The target is tRNA lysidine(34) synthetase TilS from Clostridium, possibly just one domain of it.

Target sequence: IEALINKDKLDKYSFDYNNCKVHFEVIKDKNNIEFSNNVLIKYFDYDNIKEGLVIRKRKNGDKITPLGMKGNKKLKDIFIDLKVPVELRDQIPILCFDDEIAWIVGYKVSDKFKITNETEKIIKITFTRKE

Starting nanobody, numbered sequentially along the chain: EVQLQASGGGLVQAGGSLRLSCAASRSISIFLKDGWYRQAPGKQRELVASITRSGSTNYPDSVKGRFAISRDNAENTVYLQMNSLKPEDTAVYYCNTEFVPFTQFWGQGTQVTVSS

Predicted structure:
């Protein structure tokens, strides 16, 4: 069972998910951000989050609007295209804002929460090894 | 289940070259990070090369400039090119891969022996 983490509690918040530690940082000065190439560190528009965040495993009917696309794509089809074996798919963390998938961790980010010129605050999300 | 098969080891004279191969039973495009490690008798396993899904590589100073890791997605294989080999490089070499944060799979080792 996955609990919603309220938007207002996200800055500098950390929690454990499976064998990972997940860290959140809200960045108010977007002019000095150096974006990481690490596939386990992603940046999203904090202002577009209305309620909060959930990290969970995949569910039947999951869909995402991948970055740069207009339409939805079924999570099943993304895993087929990436050639992810069925037995491994439940291990991939699915990060959601407001009941919408924002990040298939390690693979795809949603276009709906991308940073734009209108963005004032950015949320940085980092997955690391749990000690 | 992901299976990794390491091959390409052998005996080589100092200054020589070898190319190791790590063949995966699944598409390597799903792996977040691939690596080569080595273990000499009585020592701990140590990283000698890694490559991320985005193509970023990392090497310890002991092999930097002599070893090169690469990926071939079409053949589901990760390679380690080892040049200017030294007797200190003698070890069993292991490939590994990381699926989804911090779930690792390991291959069986392949012996590399560098004679003086």
């Amino acid at each position: 069972i996955e609990a919603l983490i309220n938007k207002d509690k996200l800055d500098k918040y950390s929690f454990d998910y499976n064998n990972c530690k997940v860290h959140f940082e809200v960045i108010k000065d977007k002019n000095n951000i150096e974006f990481s190439n690490n596939v386990l560190i992603k940046y999203f528009d904090y202002d577009n989050i209305k309620e909060g965040l959930v990290i969970r495993k995949r569910k039947n009917g999951d869909k995402i609007t991948p970055l740069g696309m207009k339409g939805n794509k079924k999570l099943k089809d993304i895993f087929i295209d990436l050639k992810v074996p069925v037995e491994l798919r439940d291990q991939i963390p699915i990060l959601c804002f407001d009941d919408e998938i924002a990040w298939i961790v390690g693979y795809k980010v949603s276009d709906k929460f991308k940073i734009t010129n209108e963005t004032e605050k950015i949320i940085k999300i980092t997955f690391t090894r749990k000690e | 289940e992901v299976q990794l098969q390491a091959s390409g080891g052998g005996l080589v004279q100092a200054g020589g070259s070898l190319r190791l191969s790590c063949a995966a039973s699944r598409s390597i495009s799903i792996f977040l990070k691939d690596g080569w490690y080595r273990q000499a008798p009585g020592k701990q396993r140590e990283l000698v090369a890694s490559i991320t899904r985005s193509g970023s590589t990392n090497y310890p100073d002991s092999v930097k400039g002599r070893f090169a890791i690469s990926r071939d997605n079409a053949e589901n294989t990760v390679y380690l090119q080892m040049n200017s080999l030294k007797p200190e490089d003698t070890a069993v070499y292991y490939c590994n891969t990381e699926f989804v944060p911090f779930t690792q799979f390991w291959g069986q080792g392949t012996q590399v022996t560098v004679s003086s």

Every structure and outcome we'll see is computed, and none has been measured in the lab.

## Round 1: Position 102

We begin in the binder's CDR3 with Phe102 to Asp, and in terms of predicted binding, it is a large step backward from the starting design. The phenylalanine rests against the target's Cys20, Leu40, Phe127, Thr128 and Arg129. With aspartate there, the binder can't be placed reliably. You might expect an acid to suit Arg129, but much of this patch is nonpolar, and it probably needs the ring's broad surface.

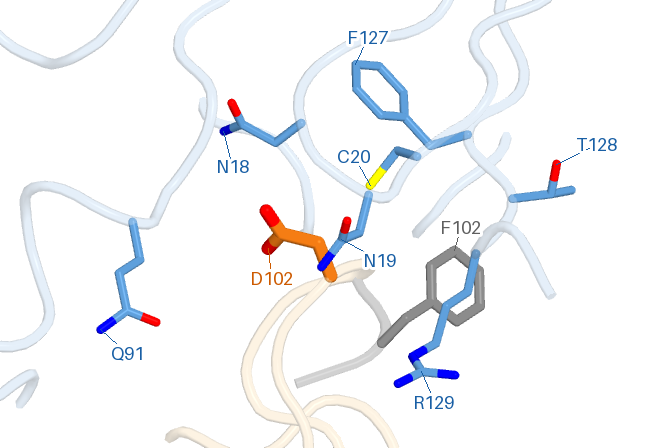
Phe102 to Asp near the target's Cys20, Phe127 and Arg129, with the old side chain gray, the new one orange and target residues blue. The close-ups each come from a single predicted structure, whose polar contacts are dashed; the text goes by what most predictions agree on, which may be fewer bonds.

## Round 2: Position 99

Next is Phe99 to Leu, which likely gives a looser binder than the current lead, still our starting design. Phe99, also in CDR3, lies against the target's Val84, Leu88 and Ile92. Leucine is hydrophobic too, but smaller and branched, so it may cover them less well. The variant has no trustworthy placement to check that against.

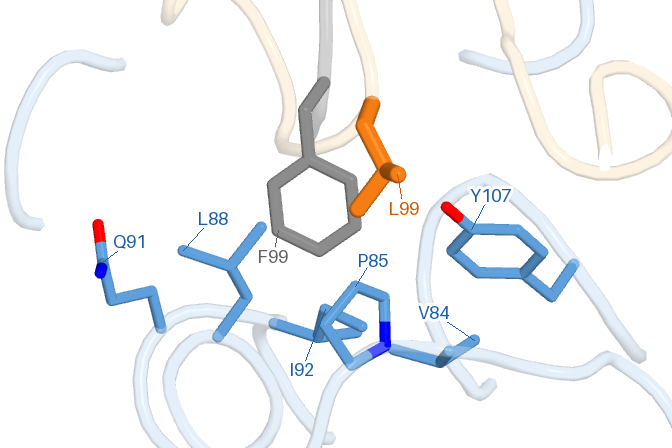
Phe99 to Leu beside the target's Val84, Leu88 and Ile92.

## Round 3: Positions 30, 100, 101 and 102

Combining Ile30 to Val, Val100 to Ser, Pro101 to Phe and Phe102 to Asn is predicted to leave the binder far less able to bind. In the lead, CDR1's Ile30 touches the target's Val84 and makes a backbone hydrogen bond to Tyr107. Binder Val100 meets Gln91 and Ile92, while Pro101 meets Cys20, Leu40 and Pro93. No convincing complex emerges. Turning hydrophobic side chains polar is a plausible cause, but we can't single out a mutation.

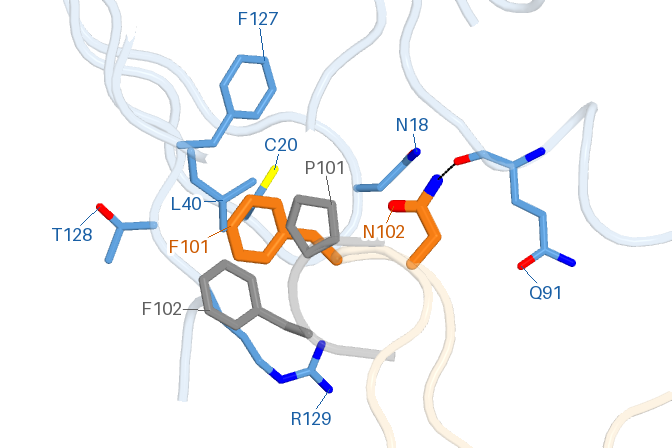
Pro101 to Phe and Phe102 to Asn near the target's Cys20, Leu40 and Phe127.

## Round 4: Positions 26, 32, 54 and 99

Now take Arg26 to Gly, Leu32 to Val, Ser54 to Ala and Phe99 to Tyr, together a major setback for predicted binding. In CDR1, Arg26 leans on the target's Pro85 and forms a salt bridge with Glu87, neither of which a glycine can reproduce. Binder Leu32 touches the target's Gly106 and Tyr107, while CDR2's Ser54 only grazes Asn37. The variant's position is uncertain, and so is each mutation's share of the loss.

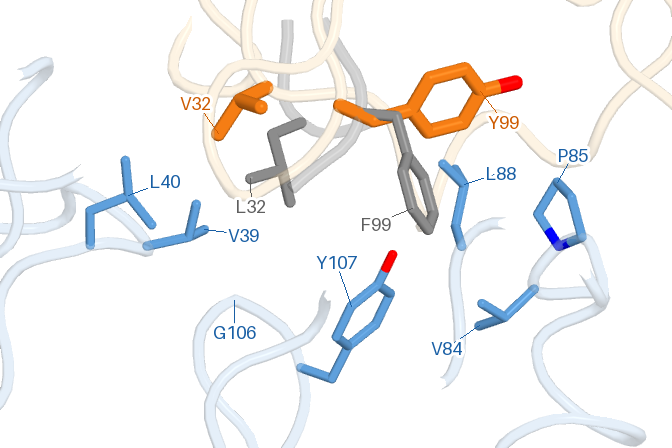
Phe99 to Tyr and Leu32 to Val near the target's Val84, Leu88, Gly106 and Tyr107.

## Round 5: Position 99

What about Phe99 to Tyr alone? We expect weaker binding than the lead's, though the drop is smaller than last round's. Again there is no dependable complex. The added hydroxyl may sit poorly among the target's Val84, Leu88 and Ile92. Taken with leucine, this suggests that both shape and nonpolar character matter here.

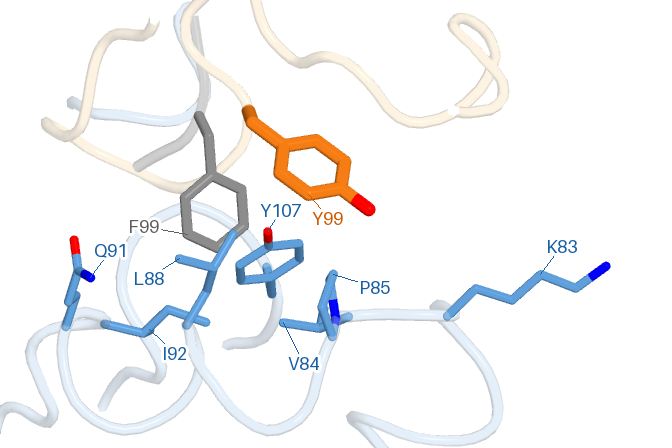
Phe99 to Tyr beside the target's Val84, Leu88 and Ile92.

## Round 6: Positions 53, 99, 102 and 103

The variant with Arg53 to Lys, Phe99 to Leu, Phe102 to Gly and Thr103 to Ile is thought to bind far less well. CDR2's Arg53 hydrogen-bonds to the backbone of the target's Gly106 and lies along Tyr107, whereas binder Thr103 just brushes Asn19 and Gln91. Lysine keeps the charge but lacks arginine's flat tip, and both phenylalanine rings disappear. Any of this could contribute, and the variant can't be positioned with confidence.

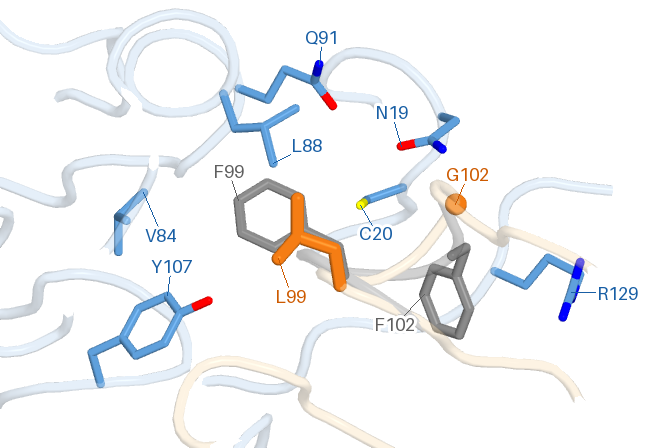
Phe102 to Gly and Phe99 to Leu, laid onto the earlier design's pose, near the target's Cys20, Leu88 and Arg129.

## Round 7: Position 102

Phe102 to Trp is a step backward in computed binding. The side chain stays aromatic, yet no reliable arrangement is found. Perhaps the larger ring system fits less neatly by the target's Cys20, Leu40 and Arg129.

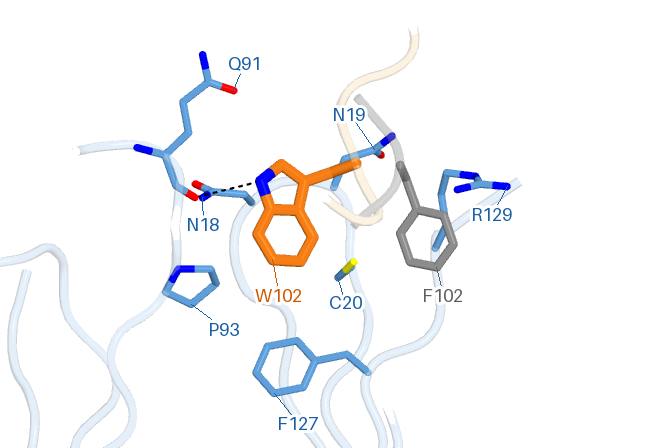
Phe102 to Trp near the target's Cys20, Phe127 and Arg129.

## Round 8: Position 102

Phe102 to Ser likely loosens the binder relative to the lead. Its placement is again unresolved, but serine is presumably too small and polar to replace the ring against the target's Leu40 and Phe127. The predicted penalty is milder than aspartate's, hinting that the charge carries an extra cost.

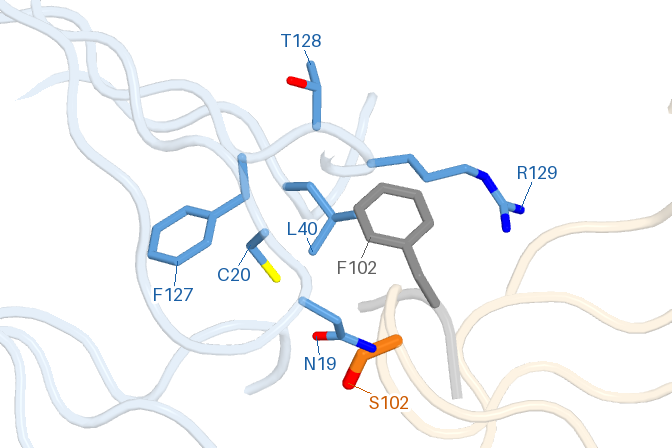
Phe102 to Ser, laid onto the earlier design's pose, near the target's Cys20, Leu40 and Phe127.

## Round 9: Position 101

Pro101 to Leu is predicted to leave the binder better able to bind, and it becomes the current lead. Leucine keeps proline's contacts with the target's Cys20 and Pro93, gives up Leu40, and reaches Tyr17, Asn18 and Phe127. The longer hydrophobic side chain seems to fill space that proline leaves open, and the loop may also bend more freely. Elsewhere, binder Val100 gains the target's Val105, while Arg53 slips off Tyr107 and Phe99 off Val84.

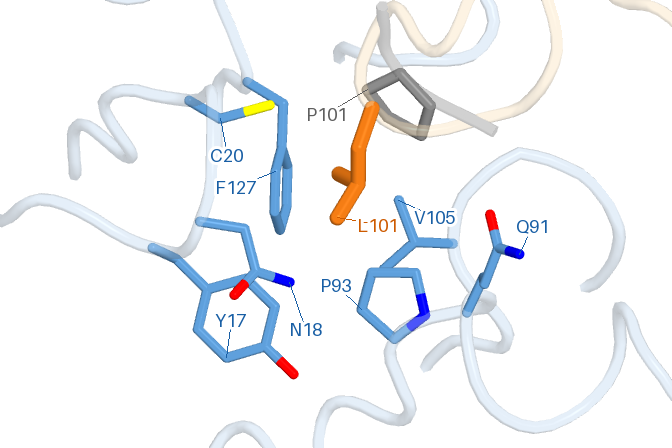
Pro101 to Leu among the target's Tyr17, Asn18, Cys20, Pro93 and Phe127.

## Round 10: Positions 28, 34, 54 and 100

On that lead we add Ile28 to Leu, Asp34 to Ser, Ser54 to Asp and Val100 to Ile. In terms of predicted binding this is an improvement, and all four carry forward.

Binder positions 28 and 34 make no lasting target contact before or after, and Asp54 only skims the target's Asn37. Ile100 keeps valine's contacts with the target's Ile92, Pro93 and Val105 and adds Gln91. Meanwhile, binder Arg53 recovers the Gly106 hydrogen bond and the Tyr107 contact, though Leu32 loses Val39 and Phe102 loses Phe127. Fuller hydrophobic packing at 100 is an appealing explanation, but that mutation isn't tested alone.

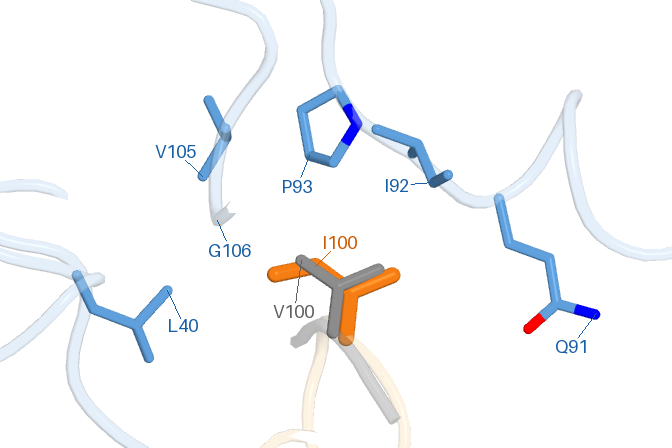
Val100 to Ile against the target's Gln91, Ile92, Pro93 and Val105.

## Round 11: Position 102

We try Phe102 to Trp on this lead, and the forecast is a looser binder. Now we can see its contacts. Tryptophan touches the target's Cys20, Leu40, Thr128 and Arg129, just as phenylalanine does. Binder Ile30 even picks up the target's Pro85, and Leu32 picks up Val39. So the contacts don't explain the decline, although it agrees with round 7.

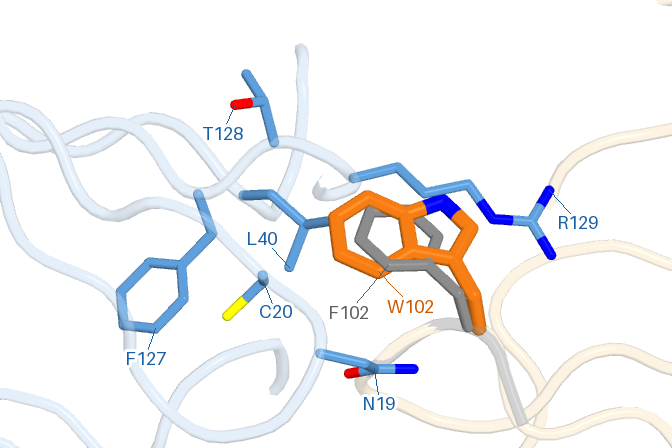
Phe102 to Trp beside the target's Cys20, Leu40, Thr128 and Arg129.

## Round 12: Positions 98 and 99

Glu98 to Ile with Phe99 to Trp is thought to leave the binder much less able to bind. In the lead, CDR3's Glu98 forms a salt bridge with the target's Arg129, and isoleucine makes no stable contact in its place. Trp99 retains the target's Leu88, Gln91 and Ile92 and adds a hydrogen bond to Tyr107, while binder Ile100 loses Gln91. The missing salt bridge or the bulkier ring could be responsible. Either way, a new hydrogen bond doesn't guarantee a gain.

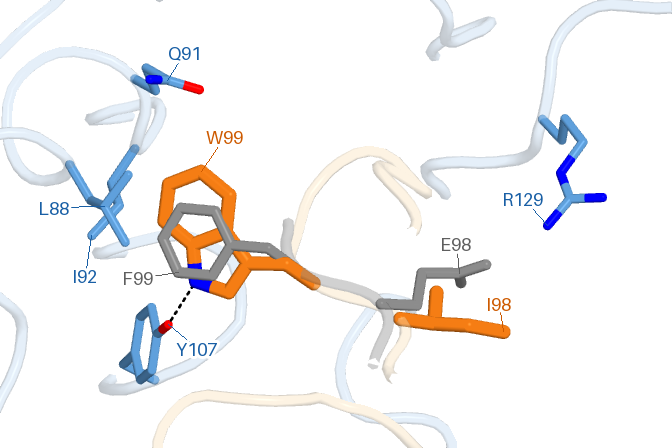
Phe99 to Trp and Glu98 to Ile near the target's Leu88, Tyr107 and Arg129.

## Round 13: Positions 27, 29, 32 and 101

Here come Ser27 to Gly, Ser29 to Tyr, Leu32 to Ser and Leu101 to Ile, and predicted binding falls far behind the lead. In CDR1, position 27 lets go of the target's Lys83 and position 32 of Leu40, although Tyr29 settles against Leu82. Ile101, branched closer to the backbone, keeps the target's Cys20 and Pro93 but trades Tyr17 and Asn18 for Gln91.

The neighbors shift too. Binder Ile100 exchanges Gln91 and Ile92 for Gly106, Arg53 leaves Tyr107, and Thr103 hydrogen-bonds to Gln91. The lost packing, spread over several sites, probably outweighs the additions.

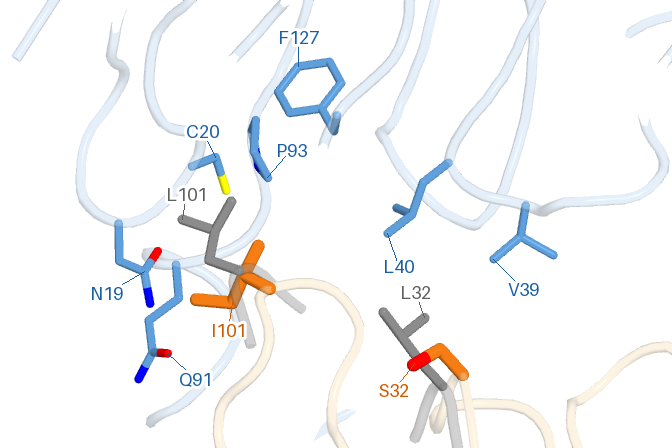
Leu101 to Ile and Leu32 to Ser near the target's Cys20, Leu40, Gln91 and Pro93.

## Round 14: Positions 30, 53, 100 and 102

With Ile30 to Val, Arg53 to Ser, Ile100 to Val and Phe102 to Met, the binder is likely far looser than the lead, and no credible complex forms. Serine probably can't reach the target's Gly106 and Tyr107. The valines trim side chains facing its Val84 and Ile92, and methionine replaces a flat ring with a flexible chain. Modest losses may be adding up, but we can't separate them.

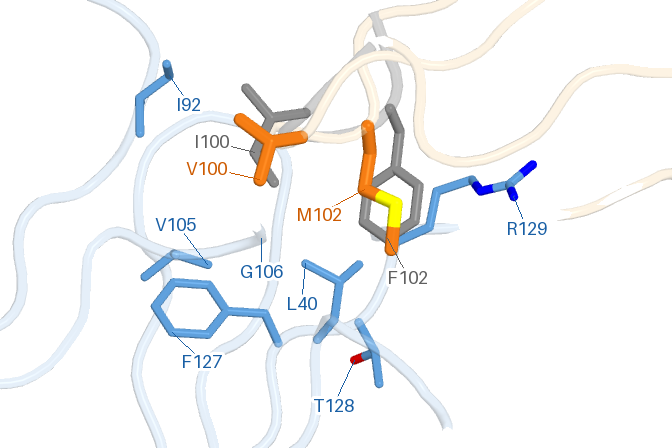
Ile100 to Val and Phe102 to Met near the target's Leu40, Ile92, Val105 and Arg129.

## Round 15: Positions 26, 99, 101 and 102

Arg26 to Gly, Phe99 to His, Leu101 to Tyr and Phe102 to Arg are together predicted to weaken binding sharply. The salt bridge to the target's Glu87 goes, the hydrophobic run in CDR3 turns more polar, and a positive charge replaces the ring beside the target's Arg129. These are only suspects, since the variant's placement is unreliable.

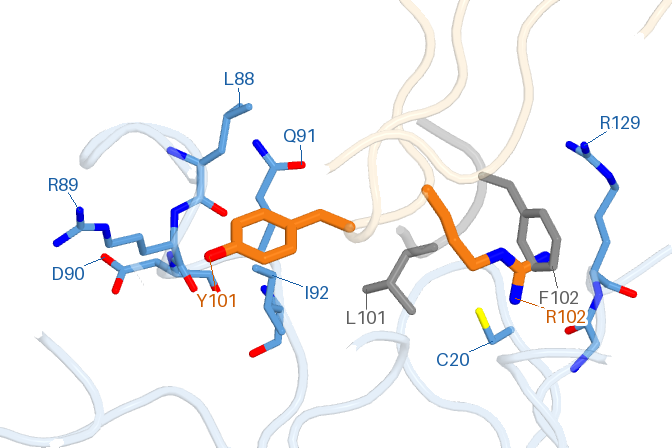
Leu101 to Tyr and Phe102 to Arg, laid onto the earlier design's pose, near the target's Cys20, Gln91 and Arg129.

## Round 16: Position 102

Phe102 to Ser, made on the present lead, is a step backward for modelled binding. Serine touches and hydrogen-bonds to the target's Asn19 but abandons Cys20, Leu40, Thr128 and Arg129. Binder Ile100 loses Gln91 and Leu101 loses Asn18, while Ile30 gains Pro85. The binder's Lys33 also ends up near the target's Arg129, positive against positive. A small polar contact appears to be poor payment for the ring.

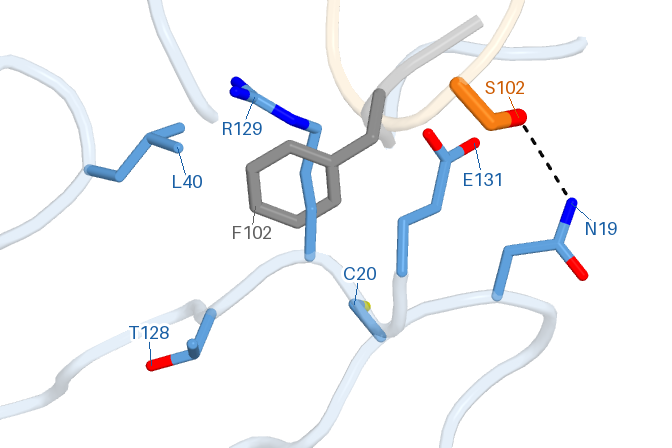
Phe102 to Ser near the target's Asn19, Cys20, Leu40 and Arg129.

## Round 17: Positions 33 and 103

Lys33 to Ser with Thr103 to Arg likely tightens binding, and the pair carries forward. Where CDR3's threonine hardly reaches the target's helical Gln91, the longer arginine lies against it and forms a hydrogen bond. CDR1 position 33 has no persistent contact either way, though removing its charge might ease repulsion from the target's Arg129. Either mutation could be helping.

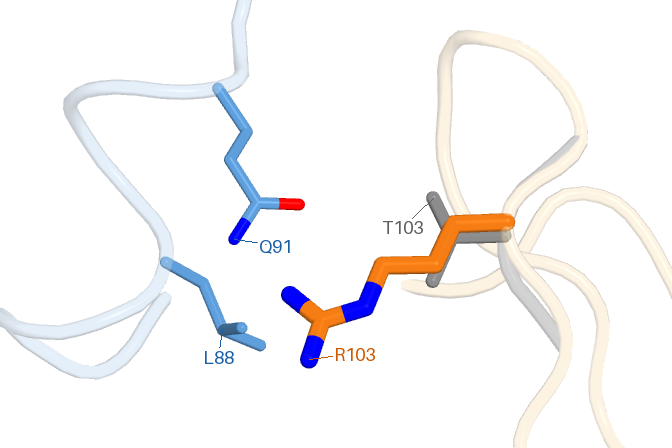
Thr103 to Arg beside the target's Leu88 and Gln91.

## What the target asks for

That last design is the best overall. It carries the mutations from rounds 9, 10 and 17 and is predicted to bind far better than the start, with moderate confidence in its interface.

Final sequence: EVQLQASGGGLVQAGGSLRLSCAASRSLSIFLSSGWYRQAPGKQRELVASITRDGSTNYPDSVKGRFAISRDNAENTVYLQMNSLKPEDTAVYYCNTEFILFRQFWGQGTQVTVSS

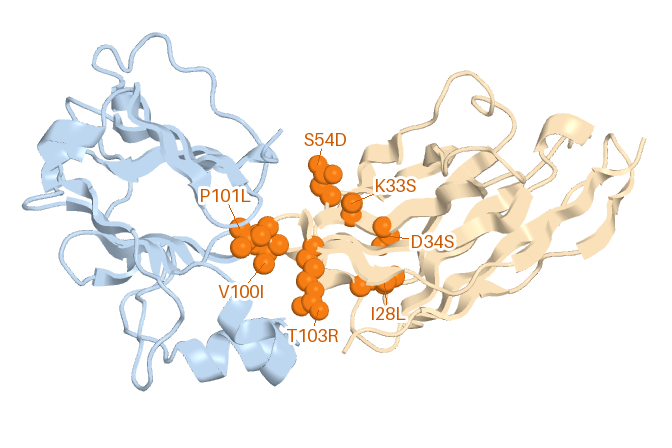
The final complex, with the target pale blue, the binder pale orange and side chains that differ from the start as orange spheres.

The predictions favor a hydrophobic run in the binder's CDR3. Phe99 covers the target's Leu88 and Ile92, Ile100 meets Pro93 and Val105, Leu101 reaches Tyr17 and Cys20, and Phe102 lies across Leu40 and Arg129. The evidence is firmest for phenylalanine at 99 and 102 and for leucine over proline at 101, where single mutations make the comparison.

Around that core, the favored design pairs binder Arg26 with the target's Glu87, Glu98 with Arg129, Arg53 with the Gly106 backbone and Arg103 with Gln91. Binder Ile30 and Leu32 add nonpolar contact with the target's Val84 and Leu40. These positions change only in groups, so their individual worth is less certain.

What the predictions discourage is a small polar, acidic or larger aromatic side chain at 102, leucine or tyrosine at 99, and giving up packing or a salt bridge in exchange for a new hydrogen bond.